Substitutions in a minibinder against PtsN

The target is the PTS IIA-like nitrogen regulatory protein PtsN from an Alphaproteobacteria bacterium: MDISDILSPQTVFQRVKTPSKKKLITEIAGFAAGFSGLDADKVFDALWQREKLASTGVGHGIAIPHARMAKLEKTIGLFVHLDEAIDFEAIDSAPVDLVFTLLTPADAGADHLKALARISRLMRNASMCEKLRAANDRSALYALLTEPTAGVHAA

The starting design is a 63-residue minibinder: MSEEEKFKKMFKILINNAEELIEKRKNGEISEDEFELSMAFIALRMKYLIEEFRAAIERAKKQ

The site on PtsN includes a helical stretch from H112 to R124, strand residues H66 and R68, a helix bearing R50 and L53, and loops around V58 and I91. The binder's first helix lies against the target's L53, A54 and I91, while its second runs from R68 across V58 and L116 toward R124. All structures and effects on binding described here are computed, and none has been tested experimentally.

Each candidate is compared with the baseline, the best design so far, and its substitutions are carried forward only if it becomes the new baseline. Substitutions are always in the binder and come in pairs, so their individual effects must be inferred.

The first candidate combines K24->I and I30->M, and predicted affinity is much lower. In the baseline, K24 in the first helix and I30 in the following loop both rest on the target's L53. The candidate cannot be placed reliably on PtsN, so its contacts offer no explanation. Both new side chains are hydrophobic, which suggests that this property alone is not enough here.

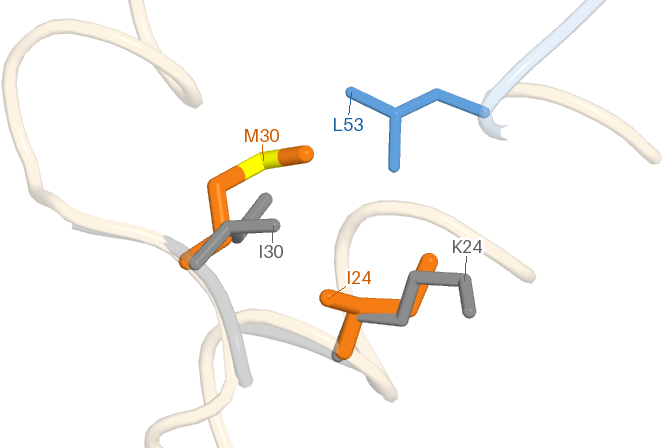
K24->I and I30->M laid onto the baseline pose near target L53, with old side chains gray, new ones orange and target residues blue. Dashes in these pictures mark polar contacts in a single prediction; the text counts only contacts that most of the models share.

With D33->E and Y48->D, both in the second helix, the modelled interaction gets weaker. E33 forms a new salt bridge with the target's R68. Y48 lay against target S120 and R124, and aspartate still touches R124 while hydrogen bonding to S120. These polar gains may not repay the loss of a broad ring, or of the hydrogen bonds from binder R45 to the backbone of target S55 and G57.

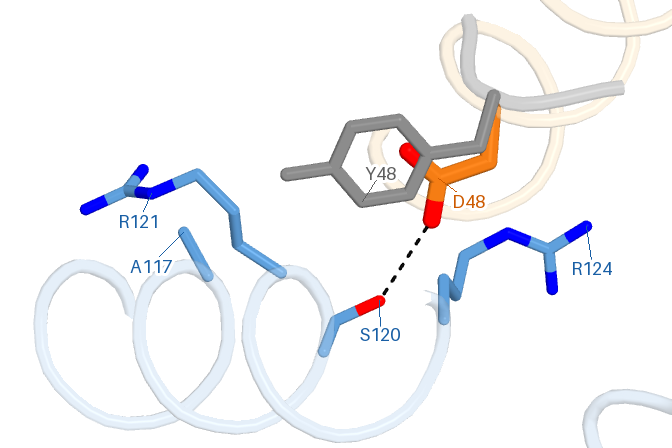
Y48->D beside target A117, S120, R121 and R124.

The pair F41->R and E51->L is predicted to be strongly deleterious. F41, midway along the second helix, sat against the target's V58, H66 and L116, and E51 made a salt bridge with target R124. No trustworthy pose emerges. Putting a charge into a largely nonpolar patch is a plausible cause, although the lost acid could contribute.

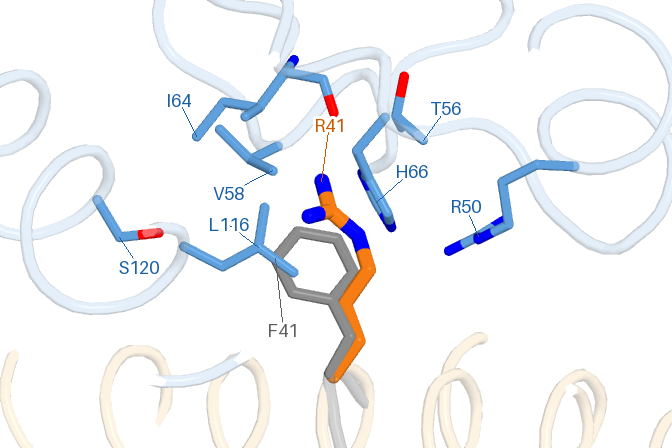
F41->R laid onto the baseline pose near target V58, H66 and L116.

K8->R together with R45->N is predicted to be neutral. Position 8 makes no lasting contact with either side chain. In the second helix, N45 still touches the target's V58 but gives up arginine's hydrogen bonds to the S55 and G57 backbone. Binder E51 also loses its salt bridge, while F41 gains target T56 and I64, so gains and losses may balance.

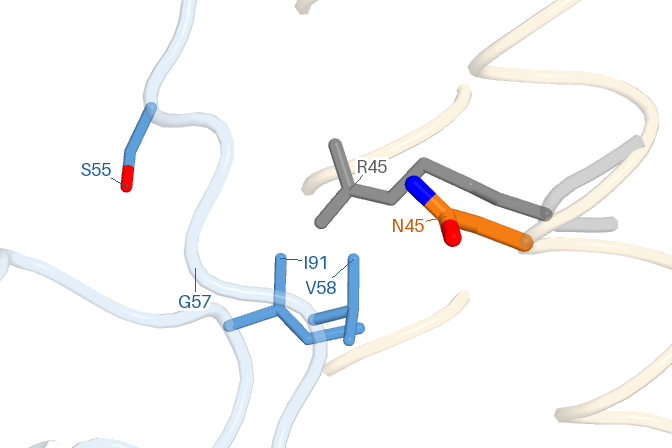
R45->N near target S55, G57 and V58.

For K9->I with E52->Q, predicted affinity drops sharply. K9, in the first helix, only grazed the target's S93, and isoleucine has no steady partner. Q52, in the second, keeps glutamate's hydrogen bond to target H60. The contacts do not explain so large a drop, though removing a negative charge near the target's R124 could matter.

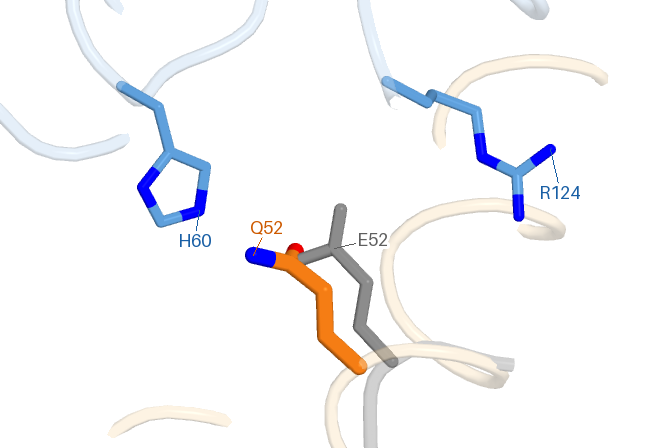
E52->Q beside target H60 and R124.

Substituting M10->K and R45->L weakens the modelled interaction. M10, in the first helix, touched the target's I91 and D92, whereas lysine touches only D92. L45 stays against target V58, but its side chain cannot hydrogen bond. Since the earlier asparagine candidate lost the same backbone bonds without harm, lost nonpolar contact at I91 or a poor fit for leucine seems the likelier cause.

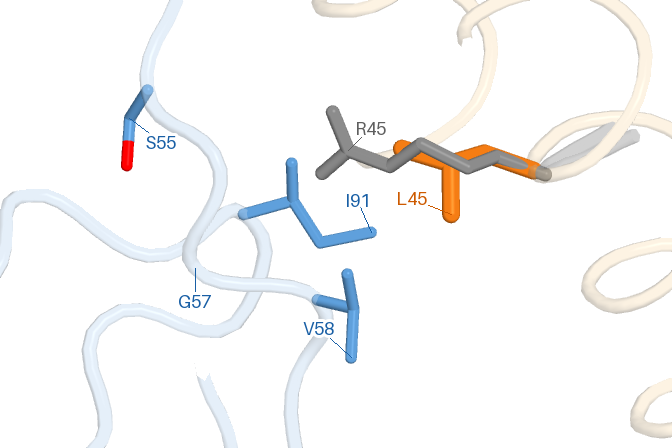
R45->L near target S55, G57 and V58.

A candidate carrying L21->M and L44->N has much lower predicted affinity. M21 preserves the contact with the target's L53. In the second helix, L44 packed against target A117, while asparagine only brushes L116, A117 and S120, and neighbouring binder R45 loses its backbone hydrogen bonds. A polar amide probably suits this nonpolar surface poorly.

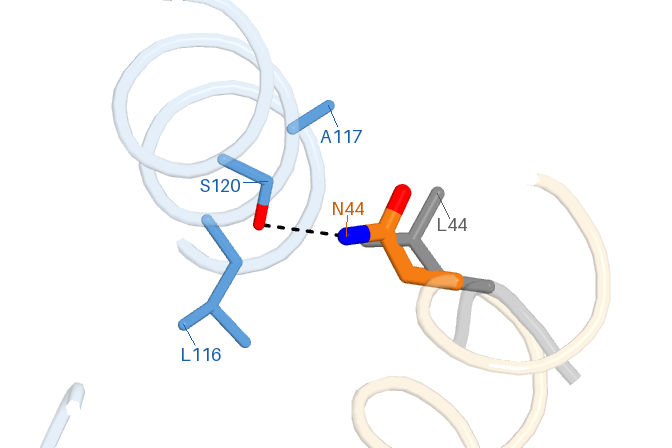
L44->N facing target L116, A117 and S120.

Next come D33->T and F41->H, which make the modelled interaction far weaker. D33 had no regular partner, and threonine just skims the target's R68. H41 retains target H66 and L116 but loses V58. Histidine is smaller and more polar than phenylalanine, so a ring alone appears insufficient for this patch.

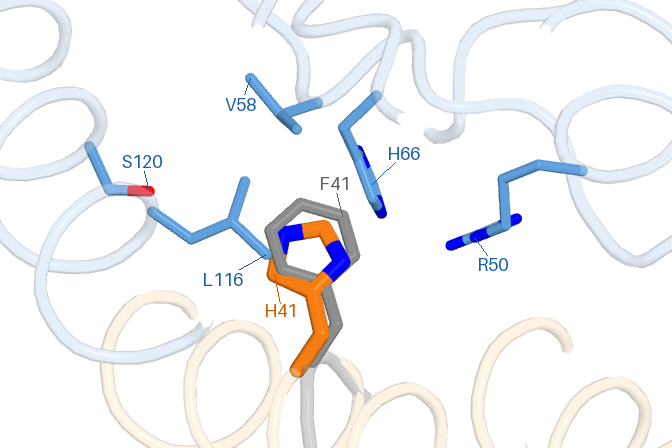
F41->H near target V58, H66 and L116.

L37->D with R45->N is predicted to be beneficial, and this candidate becomes the baseline. L37, in the second helix, lay against the target's R68 and H112, and aspartate now pairs with the positive R68 in a salt bridge. N45 again keeps target V58 without the backbone bonds, and binder F41 adds target T56. Because R45->N was neutral alongside K8->R, the salt bridge is a tempting explanation, but nothing isolates it.

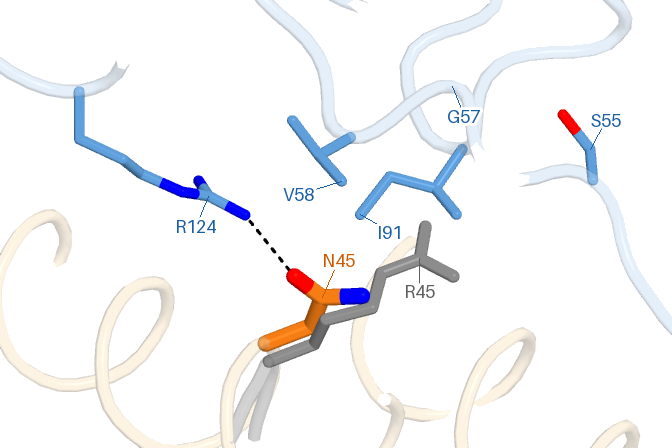
R45->N near target S55, G57, V58 and R124.

On this baseline, F41->N and Y48->D lower predicted affinity greatly, and no dependable pose is found. F41 covered the target's T56, V58, H66 and L116, and Y48 covered its S120 and R124. Replacing both rings with short polar groups likely removes much of the surface buried on binding.

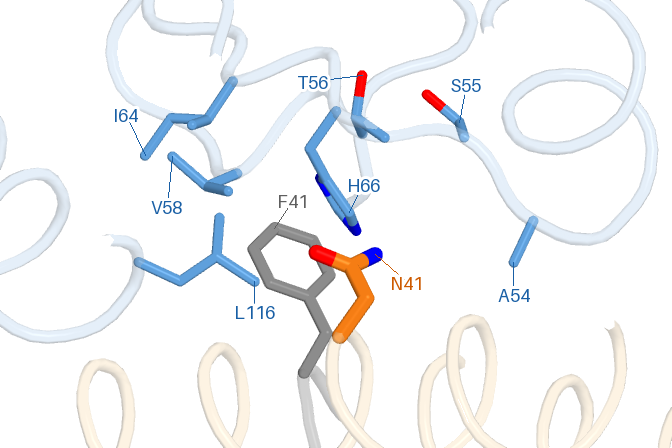
F41->N near target T56, V58, I64, H66 and L116.

L14->H paired with D37->N is predicted to be deleterious. H14, in the first helix, packs against the target's I91, which leucine had only brushed in this baseline. N37 resembles aspartate in shape but lacks its charge, so the salt bridge disappears, leaving faint contact with target R68 and H112. That loss could explain the result, as could a polar histidine against I91.

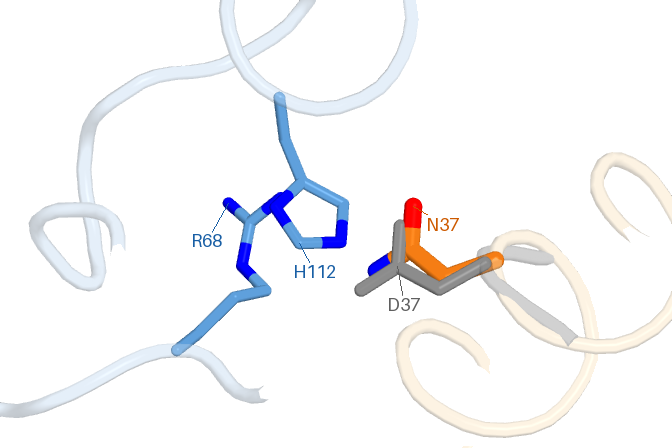
D37->N beside target R68 and H112.

With A40->E and N45->Q, predicted affinity is essentially unchanged. E40, in the second helix, touches the target's L113 as alanine did, and Q45 touches target V58 as asparagine did. Both positions seem to have room for a longer side chain without profiting from it.

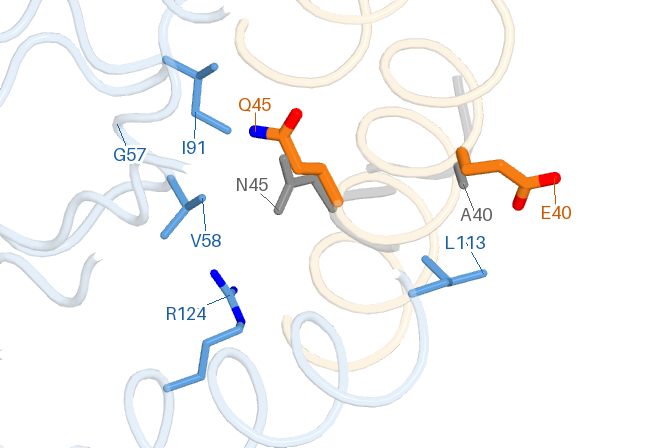
N45->Q and A40->E near target V58, L113 and R124.

Combining D37->L with N45->Q leaves the modelled interaction about as strong as before. Leucine trades the salt bridge for its original packing against the target's R68 and H112, and Q45 stays on target V58. The salt bridge therefore looks dispensable and may not explain the earlier gain alone. Position 37 seems to accept either charge pairing or nonpolar packing, and asparagine supplied neither well.

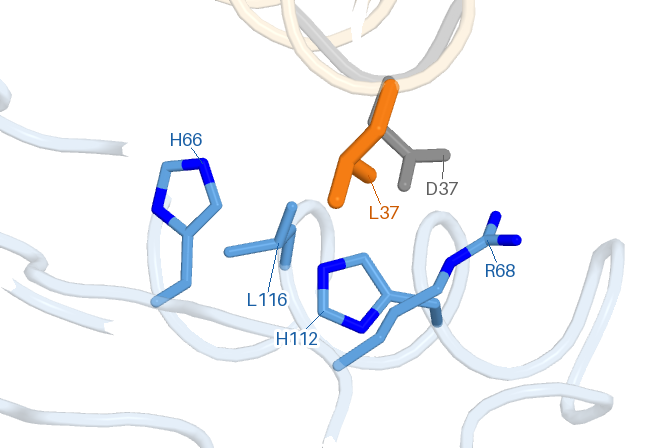
D37->L near target H66, R68, H112 and L116.

The substitutions S38->K and L44->K are predicted to be highly deleterious. S38, in the second helix, lightly touched the target's R50 and L53, while L44 rested on its L116 and A117. The candidate's placement is too uncertain to read. One lysine would approach a positive arginine and the other a nonpolar surface, and either could be costly.

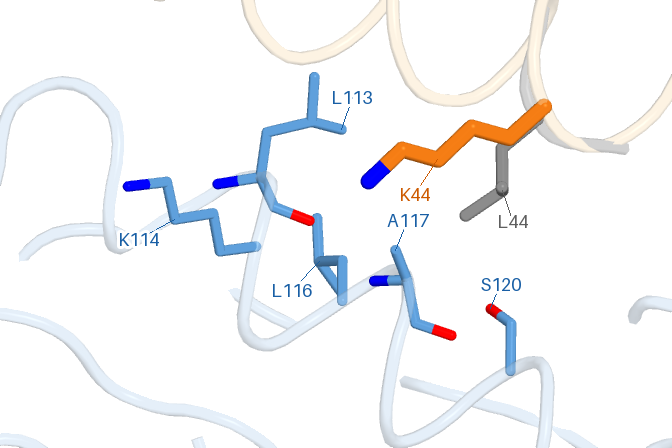
L44->K laid onto the baseline pose near target L113, L116, A117 and S120.

With E20->R and A56->Y, predicted affinity is higher, and both substitutions enter the baseline. E20, in the first helix, had no steady contact, but the longer arginine donates a hydrogen bond to the backbone of the target's L53. Binder position 56, in the second helix, has no lasting partner before or after. The new bond is the more evident explanation, although an indirect effect of tyrosine remains possible.

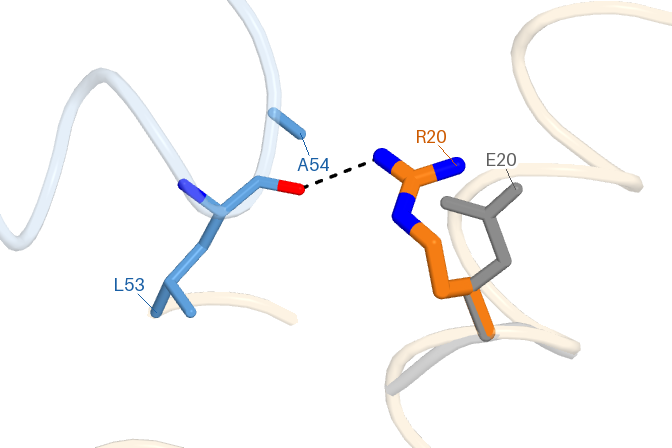
E20->R beside target L53 and A54.

N17->Q with Y48->L is predicted to be neutral. Q17, in the first helix, keeps the contact with the target's A54. L48 holds target S120 and R124 and adds R121. That arginine gains a salt bridge with binder E51 but also lies near the like-charged binder K47, and binder L21 loses target L53. Unlike aspartate, leucine may offer enough nonpolar bulk to stand in for tyrosine.

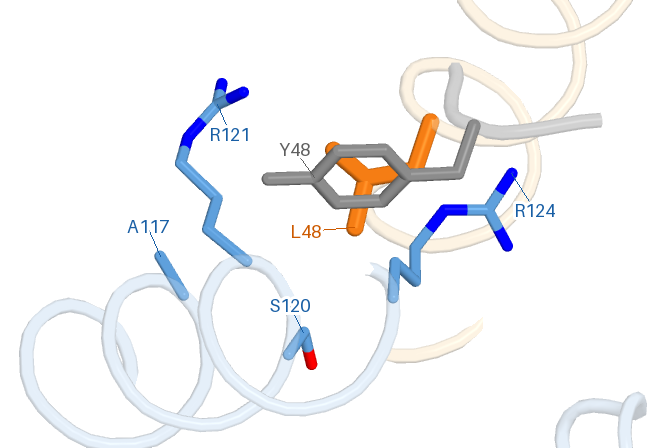
Y48->L beside target A117, S120, R121 and R124.

The best design overall carries E20->R, L37->D, R45->N and A56->Y. Its predicted affinity is higher than that of the start, and its interface is modelled with confidence: MSEEEKFKKMFKILINNAERLIEKRKNGEISEDEFEDSMAFIALNMKYLIEEFRAYIERAKKQ

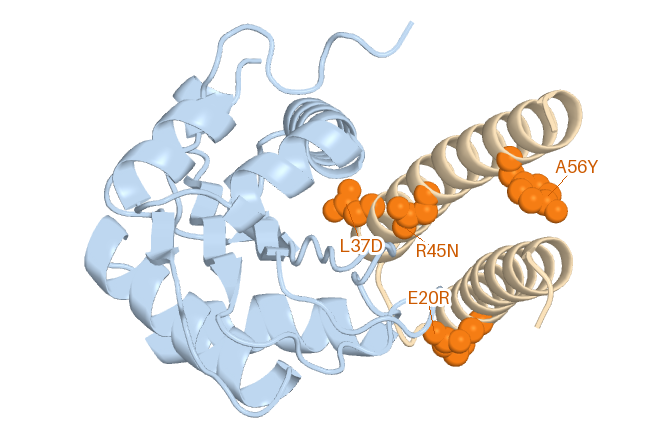
The final complex, with the target pale blue, the binder pale orange and side chains that differ from the start as orange spheres.

Against PtsN, the predictions favor a hydrophobic centre on the binder's second helix. Phenylalanine at 41 covers the target's T56, V58, I64, H66 and L116, and leucine at 44 covers its L116 and A117. Every candidate with a polar or charged replacement at either position had much lower predicted affinity, though always with a second substitution present. Tyrosine or leucine suits position 48 against target S120 and R124. Further out, the predictions favor keeping binder M10 and I13 on target I91, and L21 and I30 on target L53, with K24 left alone.

Around this centre, they favor aspartate or leucine at 37 facing target R68, an amide at 45 beside target V58, and arginine at 20 reaching the backbone of target L53. Glutamate is worth keeping at 52, where in the best design it hydrogen bonds to target H60 and forms a salt bridge with R124. The choices to avoid are polar groups at 41 and 44 and, more tentatively, aspartate at 48, asparagine at 37, glutamine at 52, and lysine at 10 or 38.